Single and combined changes to a minibinder against an unannotated freshwater protein

The target was an unannotated protein from a freshwater metagenome, with the sequence: MARTFNLGKPPRRLVQLHLDGSVVSLPPHCTPVMYQDKQVGFIGSSALHHELGPIALAVIKRNIPEDALLLAGDIPAAQELKLS
The starting minibinder had the sequence: SKISPEKLKYYYKDFRIIMNIAEAGYPENAEVLRKVEAIFDEMYEKSKNGGVSKEEVEKYREKIIKVLDEKFPELKNVKLPLKDLFEDILEEIN

Modelled complex:
Amino acid sequence: MARTFNLGKPPRRLVQLHLDGSVVSLPPHCTPVMYQDKQVGFIGSSALHHELGPIALAVIKRNIPEDALLLAGDIPAAQELKLS
Amino acid sequence: SKISPEKLKYYYKDFRIIMNIAEAGYPENAEVLRKVEAIFDEMYEKSKNGGVSKEEVEKYREKIIKVLDEKFPELKNVKLPLKDLFEDILEEIN
């Protein structure tokens, strides 16, 4: 029997987040990313983008729905949409 | 009952990502972060000799948490993702 081909997909994926624009401060490196009260990832970096407002890059578990609304710590965060 | 180096490699990649972010975010804590890296590297190298058991992974986790606690509360945000990573590894072992 052929060895199972584990697709080798990493258990986590990189995602760009759009943060609530009313926040006072950006989440620091490694801030927990939360979904339904569970940590599903962490913030890699964040910045105030002059056109997009506050954004972050985060690493989250792959199985989190791509349209799920998240929290970067306490900050509401929406995933960058990928349209096909 | 044991995780192979082939499977542990995927979690090692996640570990490296976490540590690269931590080093960028907490450069003044580089010495502590290098100790954490050395412990995980030791676990990965040990896995090449027939894998590592759930009990061994738990001991490596405890060592890493202890080292991070040397810089409490500065590194608390690194501790949470590392704890989550270790939970994923432990679930892999069944």
All structures and binding outcomes described here were computed; none was measured in an experiment.

The first mutant carried D84N, a change in helix 4 of the binder that swaps a negatively charged side chain for a neutral one of similar size. The starting design, which served as the template, had no reliable predicted pose, so no target contact could be assigned to D84. Predicted binding was reduced, and the template was kept. N84 had no dependable pose either, so the contacts cannot explain the result.

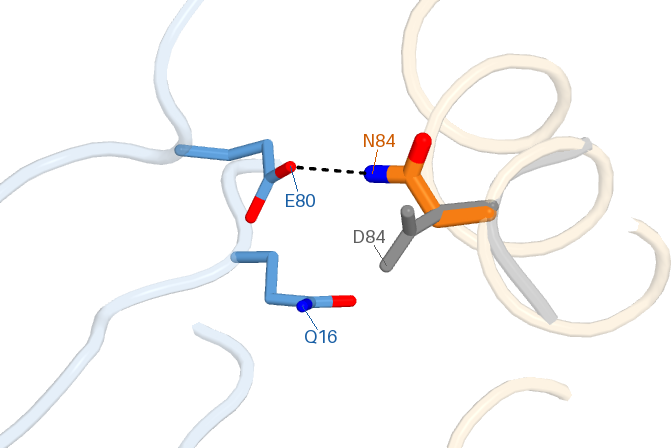
Close-up of D84N, with the old side chain in gray, the new one in orange and target residues Q16 and E80 in blue; the old binder is laid onto the new pose. Throughout, dashed lines are the polar contacts of just the one model drawn; the text goes by what most predictions agree on, which may be fewer bonds.

The next mutant combined Y10G and I18L, both in helix 1 of the binder. Neither Y10 nor I18 had a contact that could be trusted in the template. Predicted binding was improved, and the pair was carried forward as the new template. L18 now packed against C30 and F42 of the target, while G10 came only marginally near P11. An apolar leucine plausibly suits the apolar side of F42, but the two changes were made together and their shares cannot be separated.

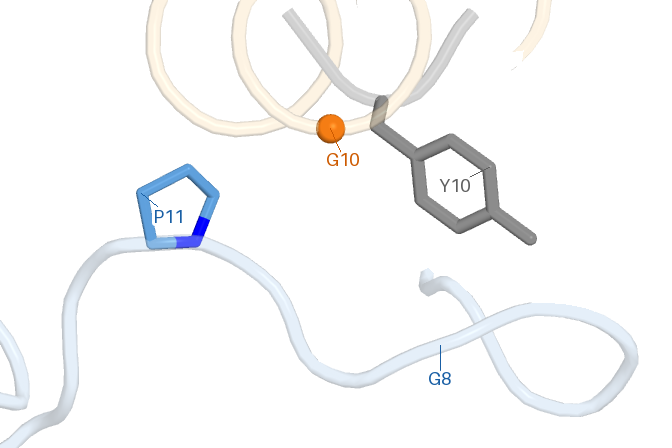
Close-up of Y10G, with target residues G8 and P11.

Two helix 4 residues were then changed at once, L80N and D84L. In the template, L80 packed on P32 of the target, and D84 formed salt bridges with R12 and K61 while also packing on Q39. Predicted binding was strongly reduced, and the template stayed as it was. Neither new residue had a reliable contact. The double change removed a negative charge facing two positive target residues and put a polar group beside a proline; either could have contributed.

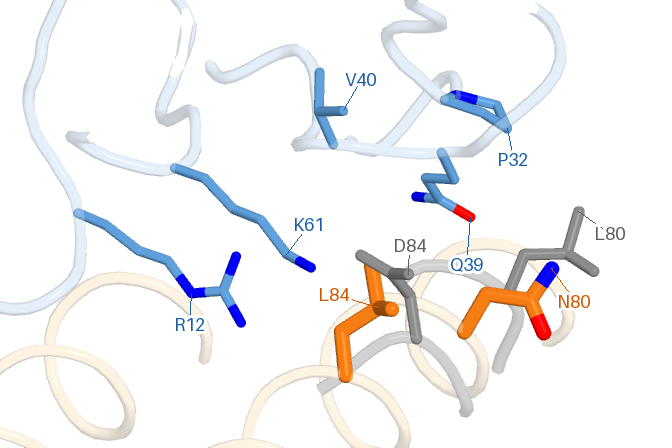
Close-up of D84L and L80N, with target residues R12, P32, Q39, V40 and K61.

R16K exchanged one positively charged side chain for another in helix 1, at a position where R16 made no lasting contact with the target. Predicted binding was improved, and K16 entered the template. K16 made no lasting contact either. Elsewhere, K13 gained packing on P10 and D14 a hydrogen bond to the backbone of R12, while I17 lost its packing on F42 and I21 its packing on C30. These shifts accompany the gain without clearly explaining it.

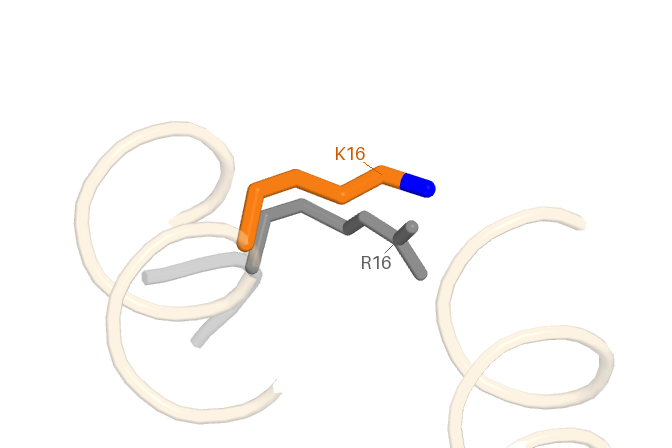
Close-up of R16K, where no target residue is close enough to be drawn.

The following mutant held four changes: E6V, L18F and A22H in helix 1, and D88N in helix 4. In the template, E6 lightly met L7 and G8, L18 packed on F42, A22 lightly met C30, and D88 formed salt bridges with R12 and K61. Predicted binding was strongly reduced, and the template was retained. No reliable pose remained for any of the four. The loss of the D88 charge is a plausible contributor, though the larger side chains at 18 and 22 may have mattered as much.

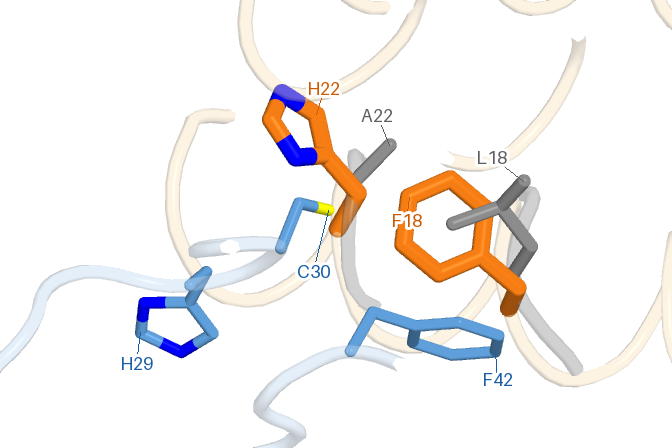
Close-up of L18F and A22H, with target residues H29, C30 and F42; the variant is laid onto the earlier design's pose.

P81A replaced a proline within helix 4 that packed on F42 of the target. Predicted binding was improved, and A81 joined the template. A81 still packed on F42, N77 gained packing on P32, and K13 lost its packing on P10. Since alanine is more at home in a helix than proline, the helix may have been better supported while the apolar contact was kept.

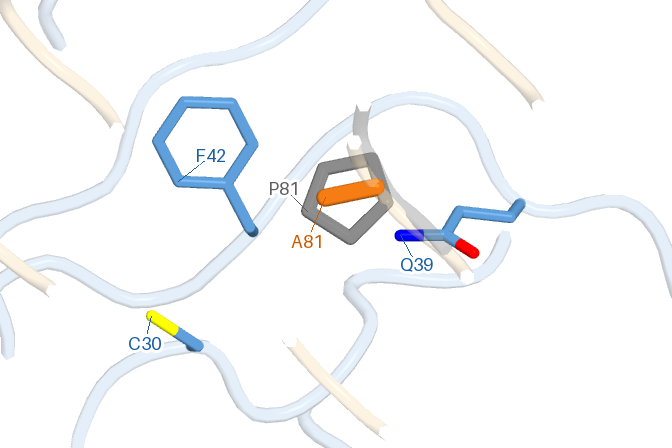
Close-up of P81A, with target residues C30, Q39 and F42.

L18V then shortened the helix 1 side chain that packed on F42. Predicted binding was strongly reduced, so L18 stayed. V18 still packed on F42, but N77, in helix 4, lost its packing on P32. The smaller side chain probably filled the space beside F42 less well, although the surviving contact does not account for so large a drop.

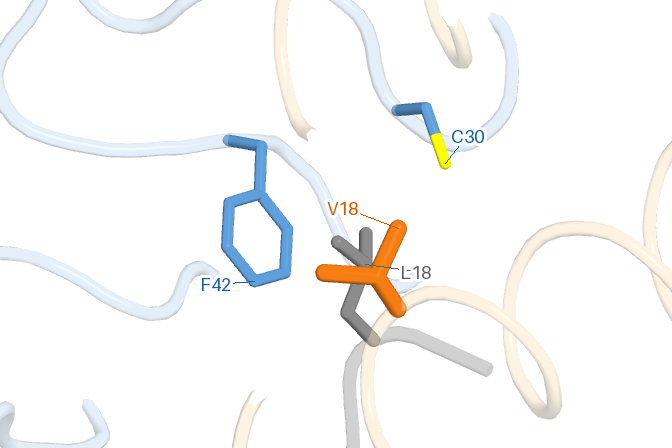
Close-up of L18V, with target residues C30 and F42.

D84N was made again, this time on a template in which D84 formed salt bridges with R12 and K61. Predicted binding was unchanged, and D84 was kept for the time being. N84 formed a hydrogen bond to R12 and another to the backbone of Q39, and it packed on Q39; K13 regained packing on P10, while N77 lost its packing on P32. The new hydrogen bonds may have offset the missing charge.

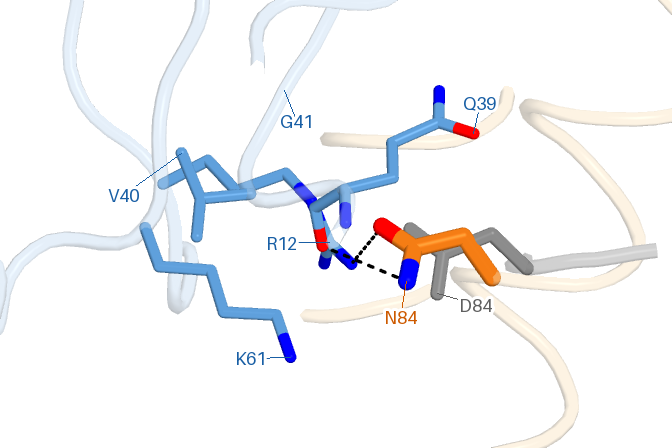
Close-up of D84N, with target residues R12, Q39, V40, G41 and K61.

The next mutant paired G25D, near the end of helix 1, with E92R in helix 4. G25 had only a light contact with H29, and E92 a light one with R3. Predicted binding was strongly reduced, and the template was unaltered. Neither new residue could be placed with confidence. E92R sets a positive charge near the positive R3, which may repel it, but the effect of G25D cannot be separated out.

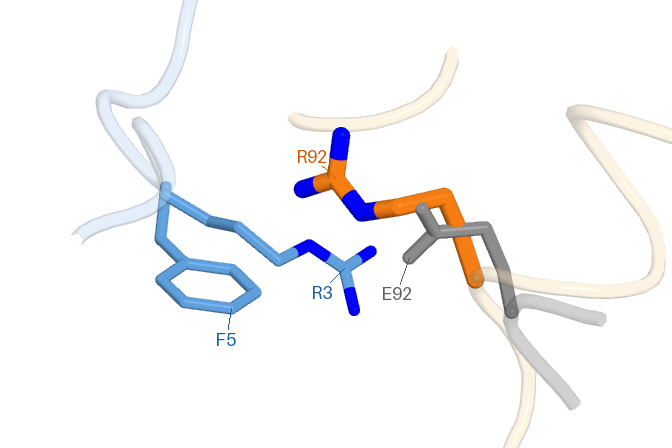
Close-up of E92R, with target residues R3 and F5.

K9R kept the positive charge at a helix 1 position where K9 had no lasting target contact. Predicted binding was unchanged, and K9 remained in the template. R9 made no lasting contact either, which fits a conservative change at a site that adds little to the interface.

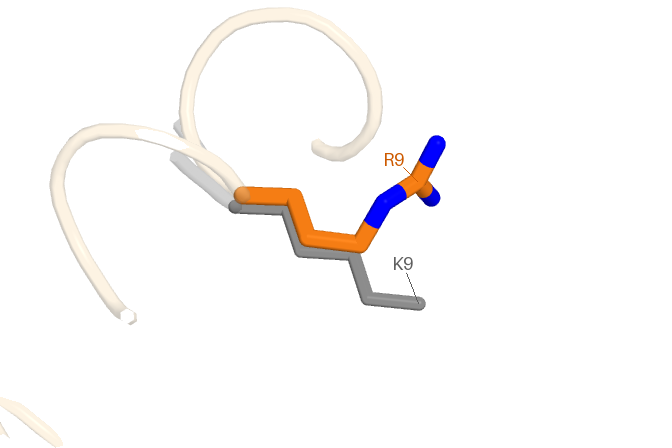
Close-up of K9R, where no target residue is close enough to be drawn.

D14F placed an aromatic ring where D14, in helix 1, packed on R12 of the target and formed a salt bridge with it. Predicted binding was strongly reduced, and D14 was kept. F14 packed on P10, P11, R12 and V59, a broader set of contacts than before, while Y26 lost its packing on H29. The added apolar contact apparently did not make up for the lost negative charge opposite R12.

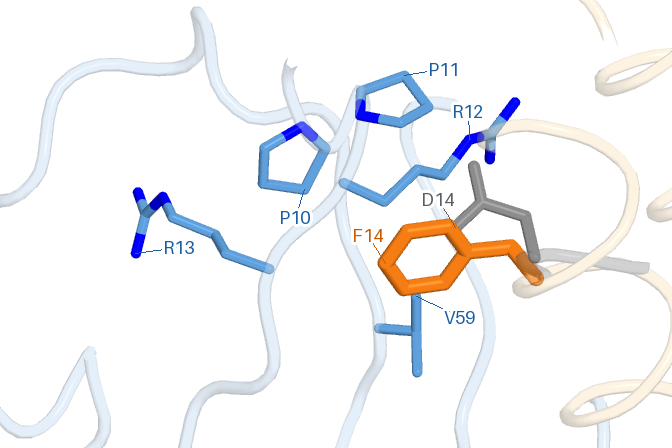
Close-up of D14F, with target residues P10, P11, R12, R13 and V59.

L18Y returned to the residue packed on F42, this time with a larger, partly polar side chain. Predicted binding was strongly reduced, and L18 stayed in the template. Y18 formed a hydrogen bond to R12 and packed on R12, F42 and V59. D14 gained packing on P11 and N77 a hydrogen bond to the backbone of C30, but I21 and Y26 lost their packing on H29, and Y26 also lost its hydrogen bond to the H29 backbone. The bulk of tyrosine may have disturbed these neighbours.

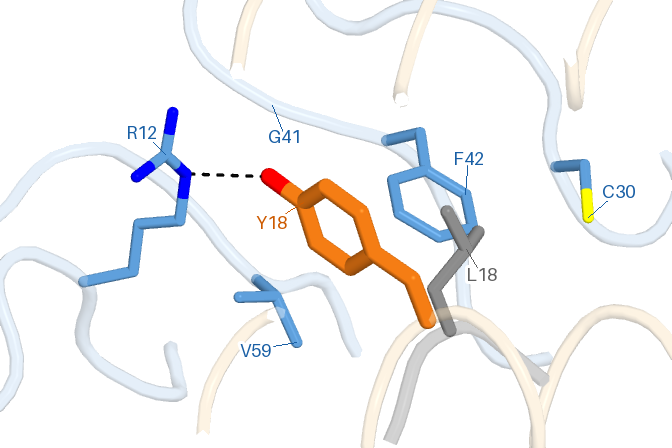
Close-up of L18Y, with target residues R12, C30, G41, F42 and V59.

Four changes came together in the next mutant: D14E, L18I and I21M in helix 1, and A81M in helix 4. D14 packed on R12 and was salt-bridged to it, L18 and A81 packed on F42, and I21 packed on H29, F42 and G44. Predicted binding was strongly reduced, and the template was kept. None of the new residues had a trustworthy contact. All four changes preserved charge or apolar character, so altered size and shape are the likelier cause, but no single change can be blamed.

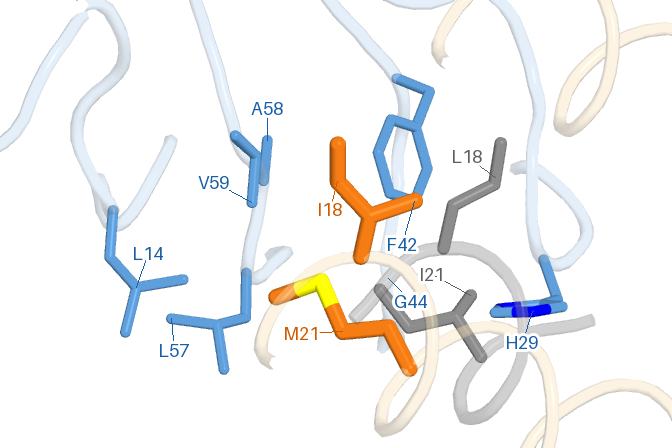
Close-up of I21M and L18I, with target residues L14, H29, F42, G44, L57, A58 and V59.

D14Q replaced the charged partner of R12 with a longer, neutral side chain. Predicted binding was strongly reduced, and D14 stayed. Q14 still packed on R12 and formed a hydrogen bond to it, so contact alone was evidently not enough; the negative charge itself probably matters here.

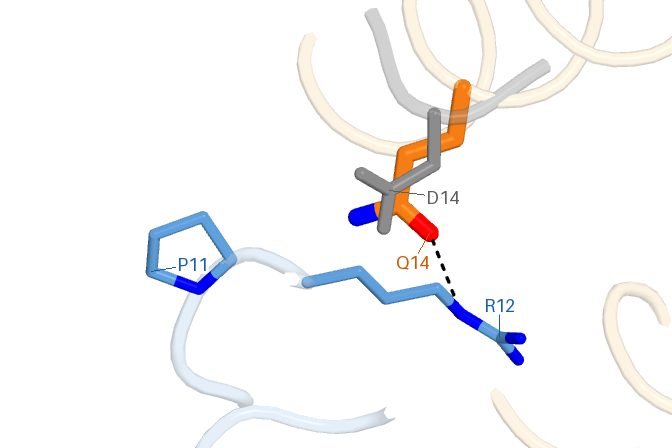
Close-up of D14Q, with target residues P11 and R12.

Another mutant combined K7I and I17E in helix 1 with L80K and D84N in helix 4. K7 had no lasting contact, I17 lightly met V59, L80 lightly met P32 and Q39, and D84 formed salt bridges with R12 and K61. Predicted binding was improved, and all four changes passed into the template. I7 slightly met N6, E17 and K80 kept the light contacts of their predecessors, and N84 formed hydrogen bonds to R12 and to the backbone of Q39 and packed on Q39. E6 gained a backbone-to-backbone hydrogen bond with G8, and K13 gained a hydrogen bond to the G8 backbone and packing on P10. D84N alone had left predicted binding unchanged, so the gain probably needed at least one of the other changes.

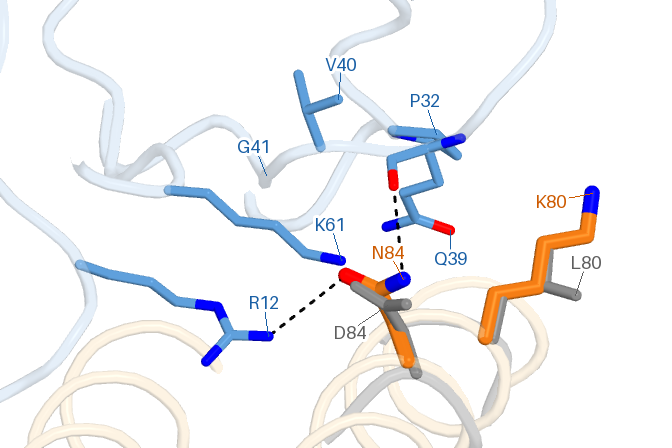
Close-up of D84N and L80K, with target residues R12, P32, Q39, V40, G41 and K61.

E17V, Y26F, D88Y and E92D were tested as a set. E17 lightly met V59; Y26, in a loop, packed on H29 and formed a hydrogen bond to its backbone; D88 was salt-bridged to R12 and K61; and E92 packed on R3 and formed a hydrogen bond to it through its own backbone. Predicted binding was strongly reduced, and the template was left alone. All four contacts lost their reliable pose. Y26F removes the hydroxyl group and D88Y the negative charge, so both are plausible contributors.

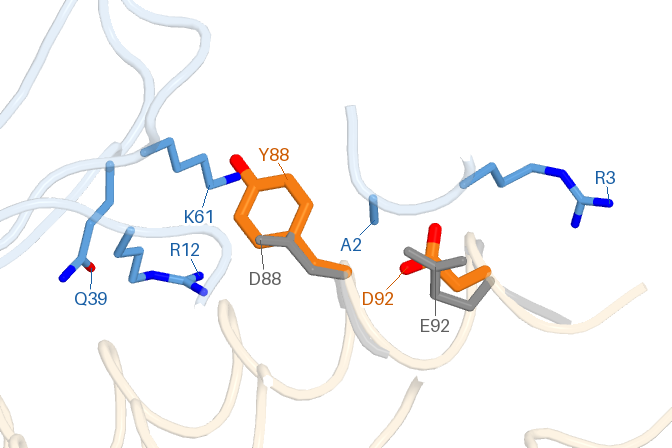
Close-up of D88Y and E92D, with target residues A2, R3, R12, Q39 and K61; the variant is laid onto the earlier design's pose.

A22S added a hydroxyl group to a small helix 1 residue that lightly met C30. Predicted binding was reduced, and A22 was kept. S22 made the same light contact, but D14 lost its salt bridge with R12 and Y26 its packing on H29. The added polarity may be unwelcome here, though how it would affect those residues is unclear.

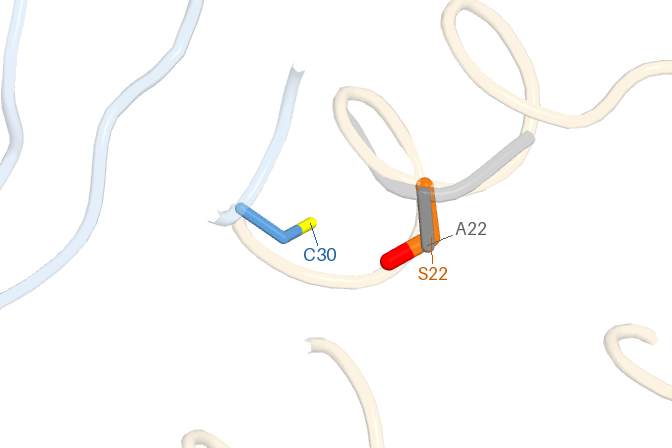
Close-up of A22S, with target residue C30.

D88W put a large aromatic side chain in place of the helix 4 aspartate that was salt-bridged to R12 and K61. Predicted binding was strongly reduced, and D88 stayed. W88 had no reliable pose. The likely reason is the loss of a negative charge facing two positive target residues, with the added bulk a possible second cause.

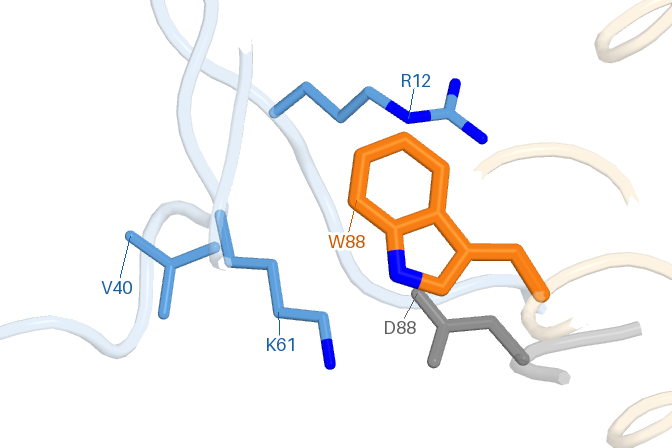
Close-up of D88W, with target residues R12, V40 and K61.

The best design overall was therefore the template that carried Y10G, I18L, R16K, P81A, K7I, I17E, L80K and D84N, and its predicted binding was far better than that of the starting design: SKISPEILKGYYKDFKELMNIAEAGYPENAEVLRKVEAIFDEMYEKSKNGGVSKEEVEKYREKIIKVLDEKFPELKNVKKALKNLFEDILEEIN

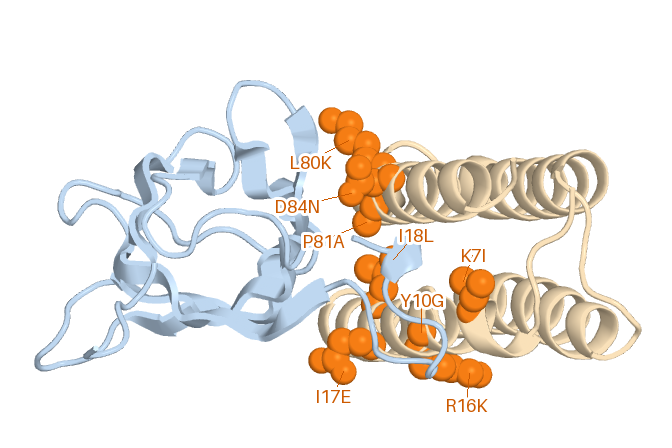
The whole final complex, with the target in pale blue, the binder in pale orange and the side chains that differ from the start as orange spheres.

The predictions favor a binder that presents negative charge to R12 and K61 of this target. D14 is the clearest case, since neither a neutral glutamine nor an apolar phenylalanine replaced it; D88 also appears to need its charge, as tryptophan failed there alone. Position 84 is more tolerant: asparagine served about as well as aspartate once a confident pose existed, while leucine was tried only alongside another change. Beside F42, the predictions favor leucine at 18, with valine too small and tyrosine unsuitable despite its extra contacts, and a small alanine at 81. I21 packs on H29, F42 and G44, and Y26 holds H29 by packing and a hydrogen bond, but both were altered only within groups, so their importance is inferred. Position 22, near C30, is best left as a small, apolar alanine. Positions 9 and 16 lie away from steady contact; 9 accepted either basic residue, while 16 favored lysine for reasons the contacts do not show. At the edge, a positive charge at 92, near R3, is probably best avoided. Above all, a new side chain that touches more of the target is not predicted to help if it costs a charge pair or disturbs the residues around it.